# Editing a nanobody against a DnaB-like helicase N-terminal domain

The target, a DnaB-like helicase N-terminal domain-containing protein from Caballeronia: MNFESDRFTQAEQRVLACLLQDTRALLRCPNLMPNDFRHGLHGSIFATIRALEKEGQPVNVPSVHAYLCKWWRLTDAGIAAYLQALGAIPVRPPREIGHFAAVMRNGKWT

The starting binder, a 112-residue nanobody (VHH): EVQLVESGGGLVQAGGSLRLSCVASGISASLDFAAWYRQPPGNERDWVATILRTTTKYADSVKGRFTVSRDNAKNTLYLQMNSLEPEDTATYYCWDLLNNIWGQGTLVTVSS

Backbone model:
């Protein structure tokens, strides 16, 4: 992973992990927006998940990677591996995503 | 919500220049992650250029002729188009990648 191990970055990673494992977890964080992510790559992944969900398309590592390549022009080596690593983070999507979303947003807006 | 409005299109002779503008309005309008696409008459939308914060990327067909830039104070994305060719004729669209919002487009016609 190319990011720092601080608590905000870890929360962002775990939000994305939840969504990659179960997209229905998006219903548990209705106020979360792409701009809430501190890291641009994480924001792009979240925006992609929302776009795929809106279009009724599968949300998984291959589909998110394909969307990032086609539309975001993010073709760097290692993005696919990073997405796989995110999807493998042990999380409990419906139970934990709200907590991680709150952590990553801490100090942004009240 | 974010809204995008493109302008600056028109008729220009081959070899000429145009500058397109895309003005973003609304909450969270930043254009930090944005793109230009174009749709030639009767064809699919083709990628032109992308800006990812400070990194810019261009389609091979426009490299060296087109330059994308952004004025954050005005929430405006620009596309400077030089050495225009008839093949550049298209409706040009601005896309906010982060919010998944497209503009309505501005028509560029390049006559020979």
């Amino acid at each position: 992973m190319n990011f720092e191990s601080d608590r905000f970055t870890q929360a962002e990673q775990r939000v994305l992990a939840c969504l990659l494992q179960d997209t229905r977890a998006l219903l548990r964080c209705p106020n979360l927006m792409p701009n809430d992510f501190r890291h641009g790559l994480h924001g792009s992944i979240f925006a992609t998940i929302r776009a795929l969900e809106k279009e009724g398309q599968p949300v998984n590592v291959p589909s998110v990677h394909a969307y990032l390549c086609k539309w975001w022009r993010l073709t760097d080596a290692g993005i696919a591996a990073y997405l796989q690593a995110l999807g493998a983070i042990p999380v409990r999507p419906p139970r934990e995503i709200g907590h991680f979303a709150a952590v990553m947003r801490n100090g942004k807006w009240t | 919500e974010v809204q995008l409005v493109e302008s600056g299109g028109g008729l220009v002779q081959a070899g000429g220049s145009l500058r397109l503008s895309c003005v973003a309005s609304g909450i969270s309008a930043s254009l930090d992650f944005a793109a230009w696409y174009r749709q030639p008459p009767g064809n699919e939308r083709d990628w032109v250029a992308t800006i990812l914060r400070t990194t810019t990327k261009y389609a091979d067909s426009v490299k060296g002729r087109f330059t994308v830039s952004r004025d954050n104070a005005k929430n405006t994305l620009y596309l400077q188009m030089n050495s225009l060719e008839p093949e550049d004729t298209a409706t040009y669209y601005c896309w906010d990648l982060l919010n998944n919002i497209w503009g309505q487009g501005t028509l560029v016609t390049v006559s020979s």

The site is a largely helical patch that includes target residues M33 to G40 and Y67 to T75. At the start, binder F33, L52, L97 and L98 surround target W72, while binder Y37 and W95 meet target W71. Binder W47 and K57 engage target R73. Numbering runs sequentially along each chain and follows no antibody scheme.

All structures and outcomes here are computed predictions about the interface, not measurements. Each step edits the binder and compares the variant with the parent, the leading design at that point. Edits carry forward only when a variant becomes the new parent.

## Step 1: F33L

Does the F33L variant bind the target more tightly than the parent?

Prediction: No; binding is far weaker.

In the parent, F33 of CDR1 rests against target G40 and W72. With leucine, the binder cannot be placed reliably on the target. Leucine is still hydrophobic, so the likely loss is the broad, flat ring, which suits both a tryptophan neighbour and the exposed backbone of a glycine.

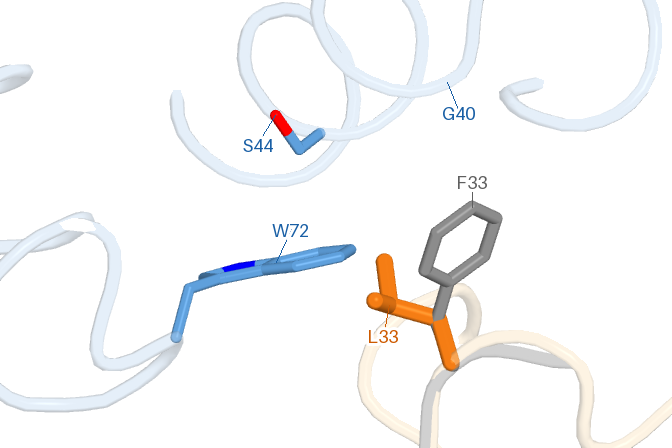
F33L laid onto the parent's pose near target G40, S44 and W72, with the old side chain gray, the new one orange and target residues blue. These views use one predicted model apiece and draw its polar contacts as dashes; the text goes by what most predictions agree on, which may be fewer bonds.

## Step 2: F33L/N100G

Does F33L/N100G make this nanobody a weaker binder?

Prediction: Yes, much weaker.

Binder F33 again gives up its ring, and N100 of CDR3, which only grazes target A51 and Y67, loses its side chain. No dependable binding position emerges. F33L alone does the same, so all we learn about the glycine is that it offers no rescue.

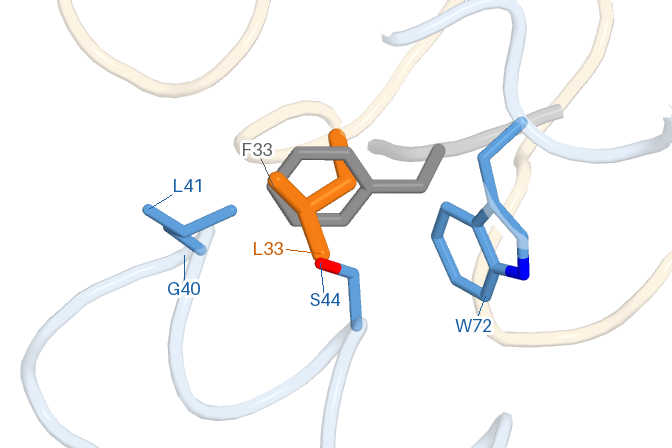
F33L near target G40, L41, S44 and W72.

## Step 3: K57Y/N100F

Is binding lost with K57Y/N100F?

Prediction: Yes, binding declines sharply.

K57 of CDR2 donates a hydrogen bond to the backbone of target R73, while binder N100 lies at the fringe, by target A51 and Y67. With aromatic rings at both positions, the arrangement of the complex becomes uncertain. Tyrosine may be unable to reproduce the lysine's bond, but either edit could be responsible.

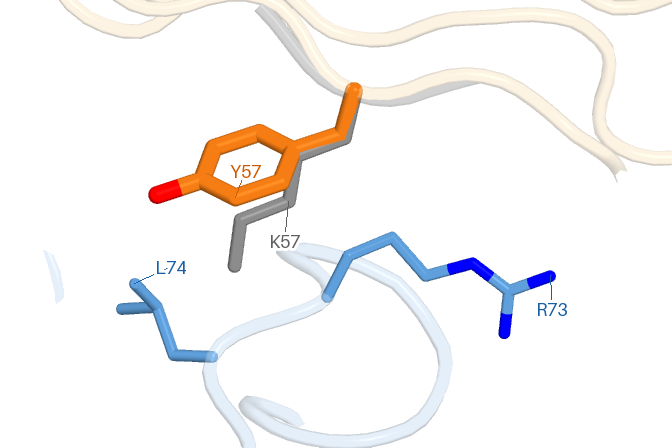
K57Y laid onto the parent's pose, with target R73 and L74.

## Step 4: T50V

Does T50V weaken the interaction between binder and target?

Prediction: No, the interaction tightens greatly.

T50 of CDR2 only brushes target W72 and R73. Valine has nearly the same shape, with a methyl in place of the hydroxyl, and settles against both. Binder Y37, in the framework, also gains a hydrogen bond to the backbone of target W71. This spot probably prefers a nonpolar group, since burying a hydroxyl costs it its bonds to water. The T50V variant becomes the parent.

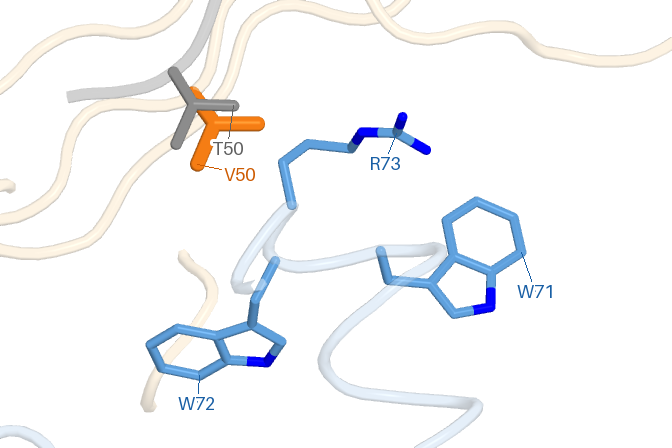
T50V beside target W71, W72 and R73.

## Step 5: K57R

Is the K57R variant worth pursuing for binding?

Prediction: No, it binds worse.

Arginine keeps the lysine's hydrogen bond to the backbone of target R73 and adds a salt bridge with target D76. That sounds like a gain, so the contacts do not explain the result. Exposed salt bridges often contribute little, and the bulkier group may fit less comfortably.

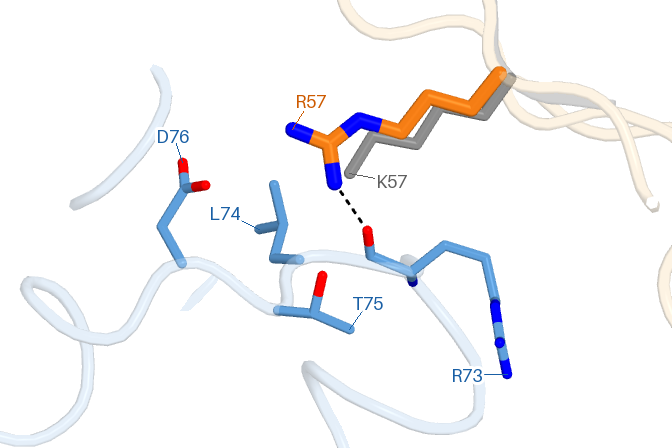
K57R with target R73, L74, T75 and D76.

## Step 6: L98I

Is L98I positive, negative or null for affinity?

Prediction: Strongly negative, most likely.

L98 of CDR3 bridges target P34 and W72. Isoleucine keeps the proline contact but loses the tryptophan. The two side chains have the same atoms, yet isoleucine branches closer to the backbone, which suggests that shape matters here as well as hydrophobicity.

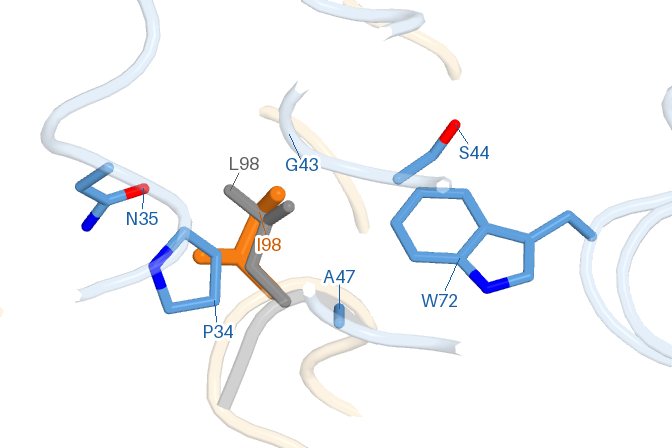
L98I among target P34, N35, G43, S44, A47 and W72.

## Step 7: W95Y

Does the W95Y variant hold the target more tightly than the parent?

Prediction: No; binding is much weaker.

W95 of CDR3 lies against target W71. Tyrosine loses that contact and only skims target Y67, while binder L52 comes away from target L74. The smaller ring seems unable to fill the indole's space, and the effect may spread across the interface.

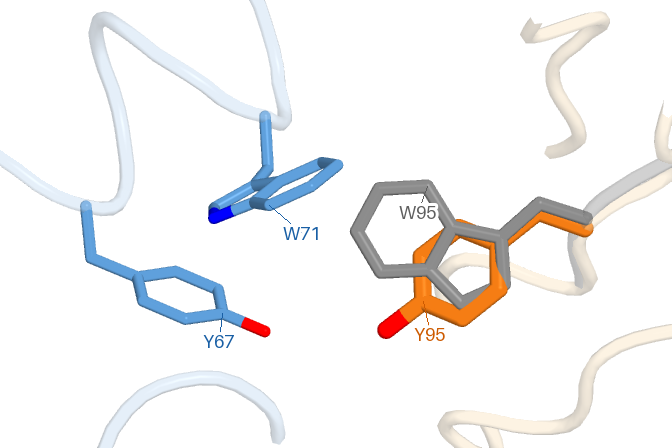
W95Y near target Y67 and W71.

## Step 8: V50N

Does V50N make the nanobody a weaker binder?

Prediction: Yes, far weaker.

Asparagine trades the valine's nonpolar contacts with target W72 and R73 for a hydrogen bond to the W72 backbone. Binder R53 also gains a bond to the backbone of target R38. The new bonds apparently cannot repay the lost packing, in line with the comparison of threonine and valine at this position.

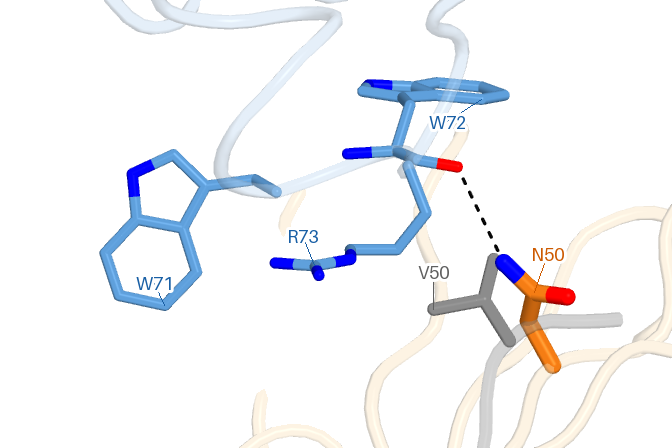
V50N beside target W71, W72 and R73.

## Step 9: L97F/N100R

Is binding lost with L97F/N100R?

Prediction: Yes, it falls steeply.

In CDR3, L97 leans on target W72 and N100 lightly touches target A51 and Y67. The variant has no well-defined placement. A rigid ring could crowd the tryptophan, or the long, charged arginine could disturb the edge of the site; this step cannot separate the two.

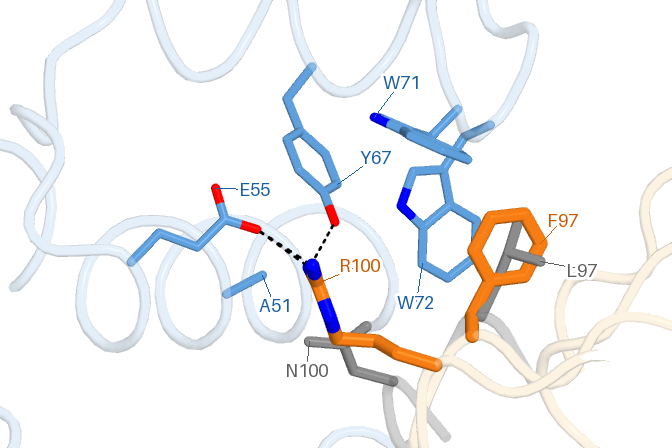
L97F/N100R with target A51, E55, Y67, W71 and W72.

## Step 10: L52Q

Does L52Q weaken the interaction with the target?

Prediction: Yes, it weakens it greatly.

L52 of CDR2 nestles against target W72 and L74. Glutamine keeps the L74 contact but swaps its packing against W72 for a hydrogen bond to that residue's backbone. Binder V50 loses touch with W72 as well. As with V50N, a polar bond appears to be a poor substitute for hydrophobic cover around this tryptophan.

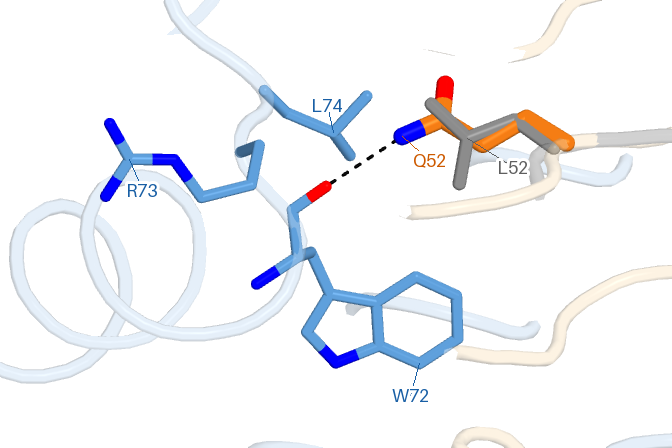
L52Q near target W72, R73 and L74.

## Step 11: R53H/K57Y

Is the R53H/K57Y variant worth pursuing for binding?

Prediction: No, it binds far worse.

R53 of CDR2 sits lightly against target R38 and G40, and binder K57 bonds to the backbone of target R73. Replacing both long, positive side chains with rings leaves the binder without a credible position. K57Y is shared with step 3, which makes it a suspect, though neither step isolates it.

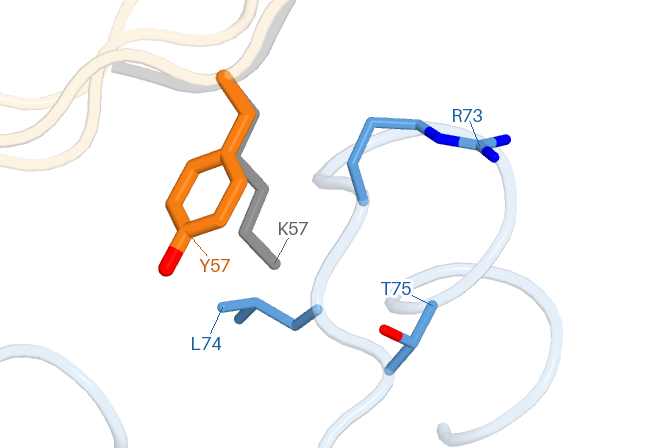
K57Y laid onto the parent's pose, with target R73, L74 and T75.

## Step 12: R53L

How does R53L rate for affinity: positive, negative or null?

Prediction: Very negative, most likely.

Binder R53 makes only glancing contact with target R38 and G40, yet with leucine the complex can no longer be modelled with confidence. Such faint contacts do not account for so large an effect. The position may need a long, polar or positively charged side chain.

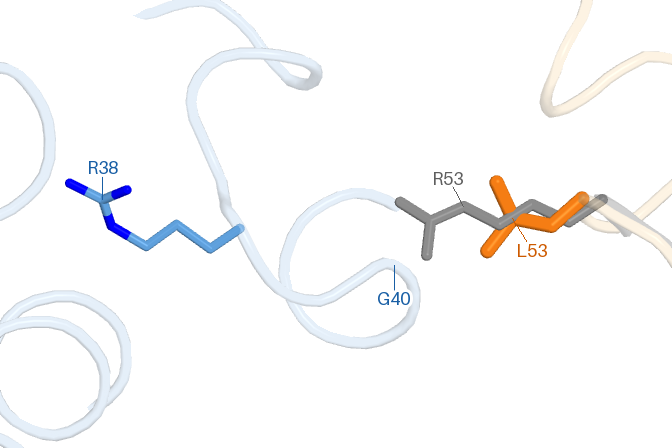
R53L near target R38 and G40.

## Step 13: F33P/L52I

Does the F33P/L52I variant bind more tightly than the parent?

Prediction: No; binding is far weaker.

Binder F33 and L52 both cover target W72, and L52 also reaches target L74. With both changed, no reliable arrangement is found. Proline removes the ring and constrains the CDR1 backbone, while isoleucine shifts the branch point. Losing the ring would fit step 1, but the blame cannot be divided.

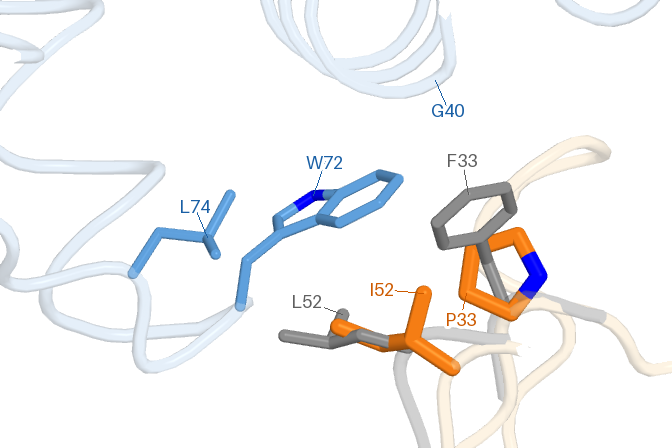
F33P/L52I laid onto the parent's pose, with target G40, W72 and L74.

## Step 14: L97M/N99F

Does L97M/N99F make this a weaker binder of the target?

Prediction: No, a stronger one.

In CDR3, methionine at 97 keeps the leucine's contact with target W72. N99 hardly reaches target M33, whereas phenylalanine spreads across target M33, P34 and N35. Binder W95 gains contact with target Y67, though binder V50 loses its contact with W72.

A ring lying over methionine and proline is a plausible source of the gain, but the flexible M97 may also help, and neither edit is tested alone. This variant becomes the parent, with T50V retained.

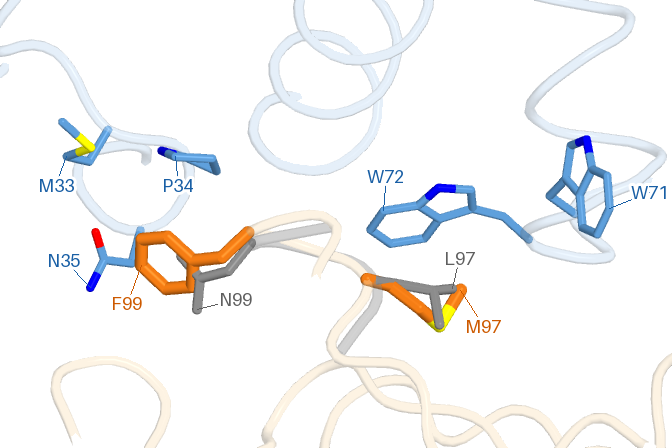
L97M/N99F with target M33, P34, N35, W71 and W72.

## Step 15: N100G

Is binding lost with N100G?

Prediction: Yes, it drops a long way.

Binder N100 merely skirts target A51 and Y67. Glycine makes no lasting contact, and binder W95 loses its new hold on Y67. Since the asparagine touches so little, the effect may be indirect, with glycine's backbone freedom loosening CDR3.

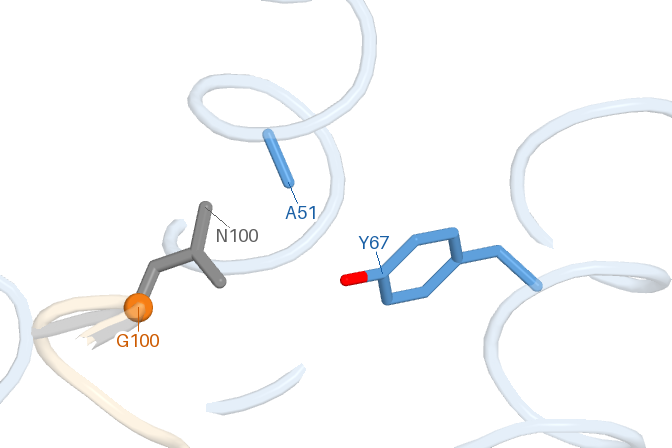
N100G near target A51 and Y67.

## Step 16: R53K/N100D

Does R53K/N100D weaken the interaction between binder and target?

Prediction: No, the interaction is essentially unaffected.

In this parent, binder R53 forms a hydrogen bond to the backbone of target R38. Lysine finds no consistent partner, and binder L98 loses contact with target W72. Meanwhile, aspartate at 100 replaces light contacts with target A51 and Y67 with a salt bridge to target K54.

Gains and losses may cancel, or both edits may simply be mild: lysine keeps the positive charge, and aspartate keeps asparagine's size. Neither is carried forward.

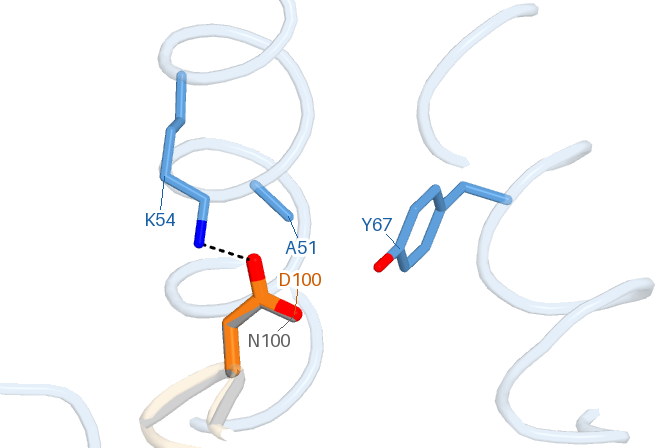
N100D with target A51, K54 and Y67.

## Step 17: K57E

Is the K57E variant worth pursuing for binding?

Prediction: No, it binds much worse.

Glutamate cannot donate the hydrogen bond that binder K57 makes to the backbone of target R73, and it brings negative charge near target D76. The binder's position becomes doubtful. A positive donor seems to be needed, although step 5 shows that charge alone does not match lysine.

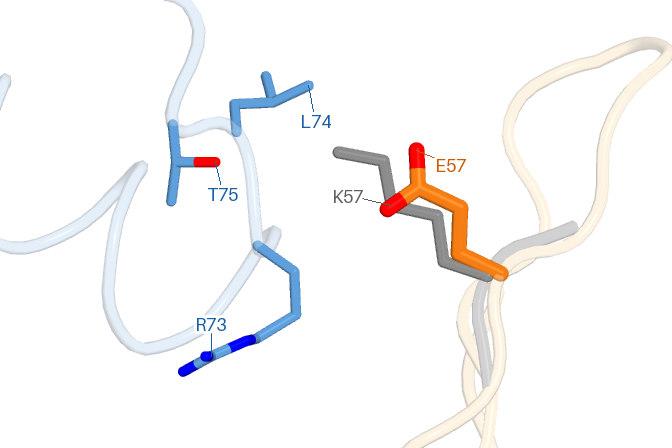
K57E laid onto the parent's pose, with target R73, L74 and T75.

## Step 18: V50T/M97K

Would you rate V50T/M97K as positive, negative or null for affinity?

Prediction: Strongly negative, most likely.

Binder V50, which lies against target R73, regains its original hydroxyl, and binder M97, against target W72, becomes charged. No trustworthy complex results. Step 4 already argues against threonine. Lysine beside a covered tryptophan may add a further cost, but its share is unknown.

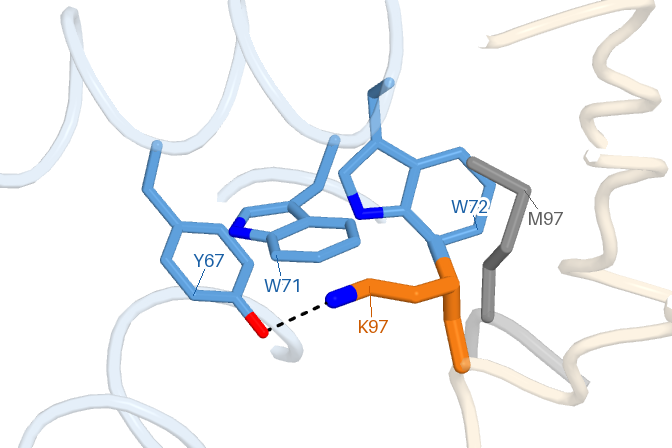
M97K near target Y67, W71 and W72.

## Step 19: V50E/F99T

Does the V50E/F99T variant bind the target more tightly than the parent?

Prediction: No; binding is much weaker.

Glutamate replaces the binder valine that rests on target R73, and threonine replaces the ring covering target M33, P34 and N35. The model cannot settle on a placement. Glutamate might seem a natural partner for arginine, but position 50 has also fared poorly with polar threonine and asparagine. The lost ring could matter as much.

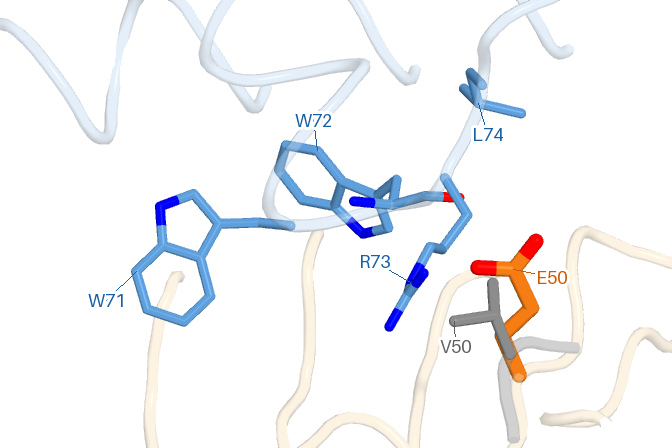
V50E beside target W71, W72, R73 and L74.

## The resulting design

The best design overall is the step 14 variant, carrying T50V/L97M/N99F: EVQLVESGGGLVQAGGSLRLSCVASGISASLDFAAWYRQPPGNERDWVAVILRTTTKYADSVKGRFTVSRDNAKNTLYLQMNSLEPEDTATYYCWDMLFNIWGQGTLVTVSS

It is predicted to bind far better than the starting nanobody, and its interface is modelled with confidence.

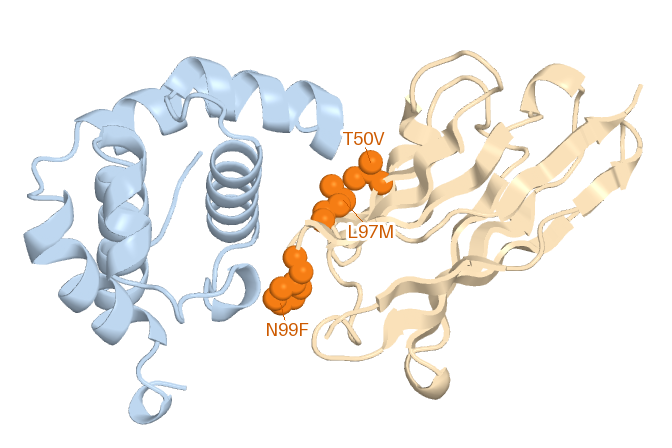
The whole final complex, with the target pale blue, the binder pale orange and the side chains that differ from the start as orange spheres.

## What this target wants

The predictions favor well-fitted hydrophobic cover around target W71 and W72. Binder W95 meets W71 and Y67, supported at W71 by framework Y37 and W102. Binder F33, L52, M97 and L98 surround W72. Large aromatics are preferred at 33 and 95, and leucine at 52 and 98. Position 50 favors small, nonpolar valine, which joins binder W47 against target R73. Methionine at 97 and phenylalanine at 99 are favored as a pair, with the ring extending the interface over target M33 to N35.

At the rim, the predictions favor lysine at binder 57, bonded to the backbone of target R73, and a long, positive side chain at 53. Position 100 suits asparagine, and accepts aspartate at least alongside R53K.

They disfavor shrinking the aromatics at 33 and 95, moving the branch at 98, reversing the charge at 57, and placing leucine at 53 or glycine at 100. They also warn against polar side chains at 50 and 52, where a new hydrogen bond comes with lost packing and much weaker predicted binding.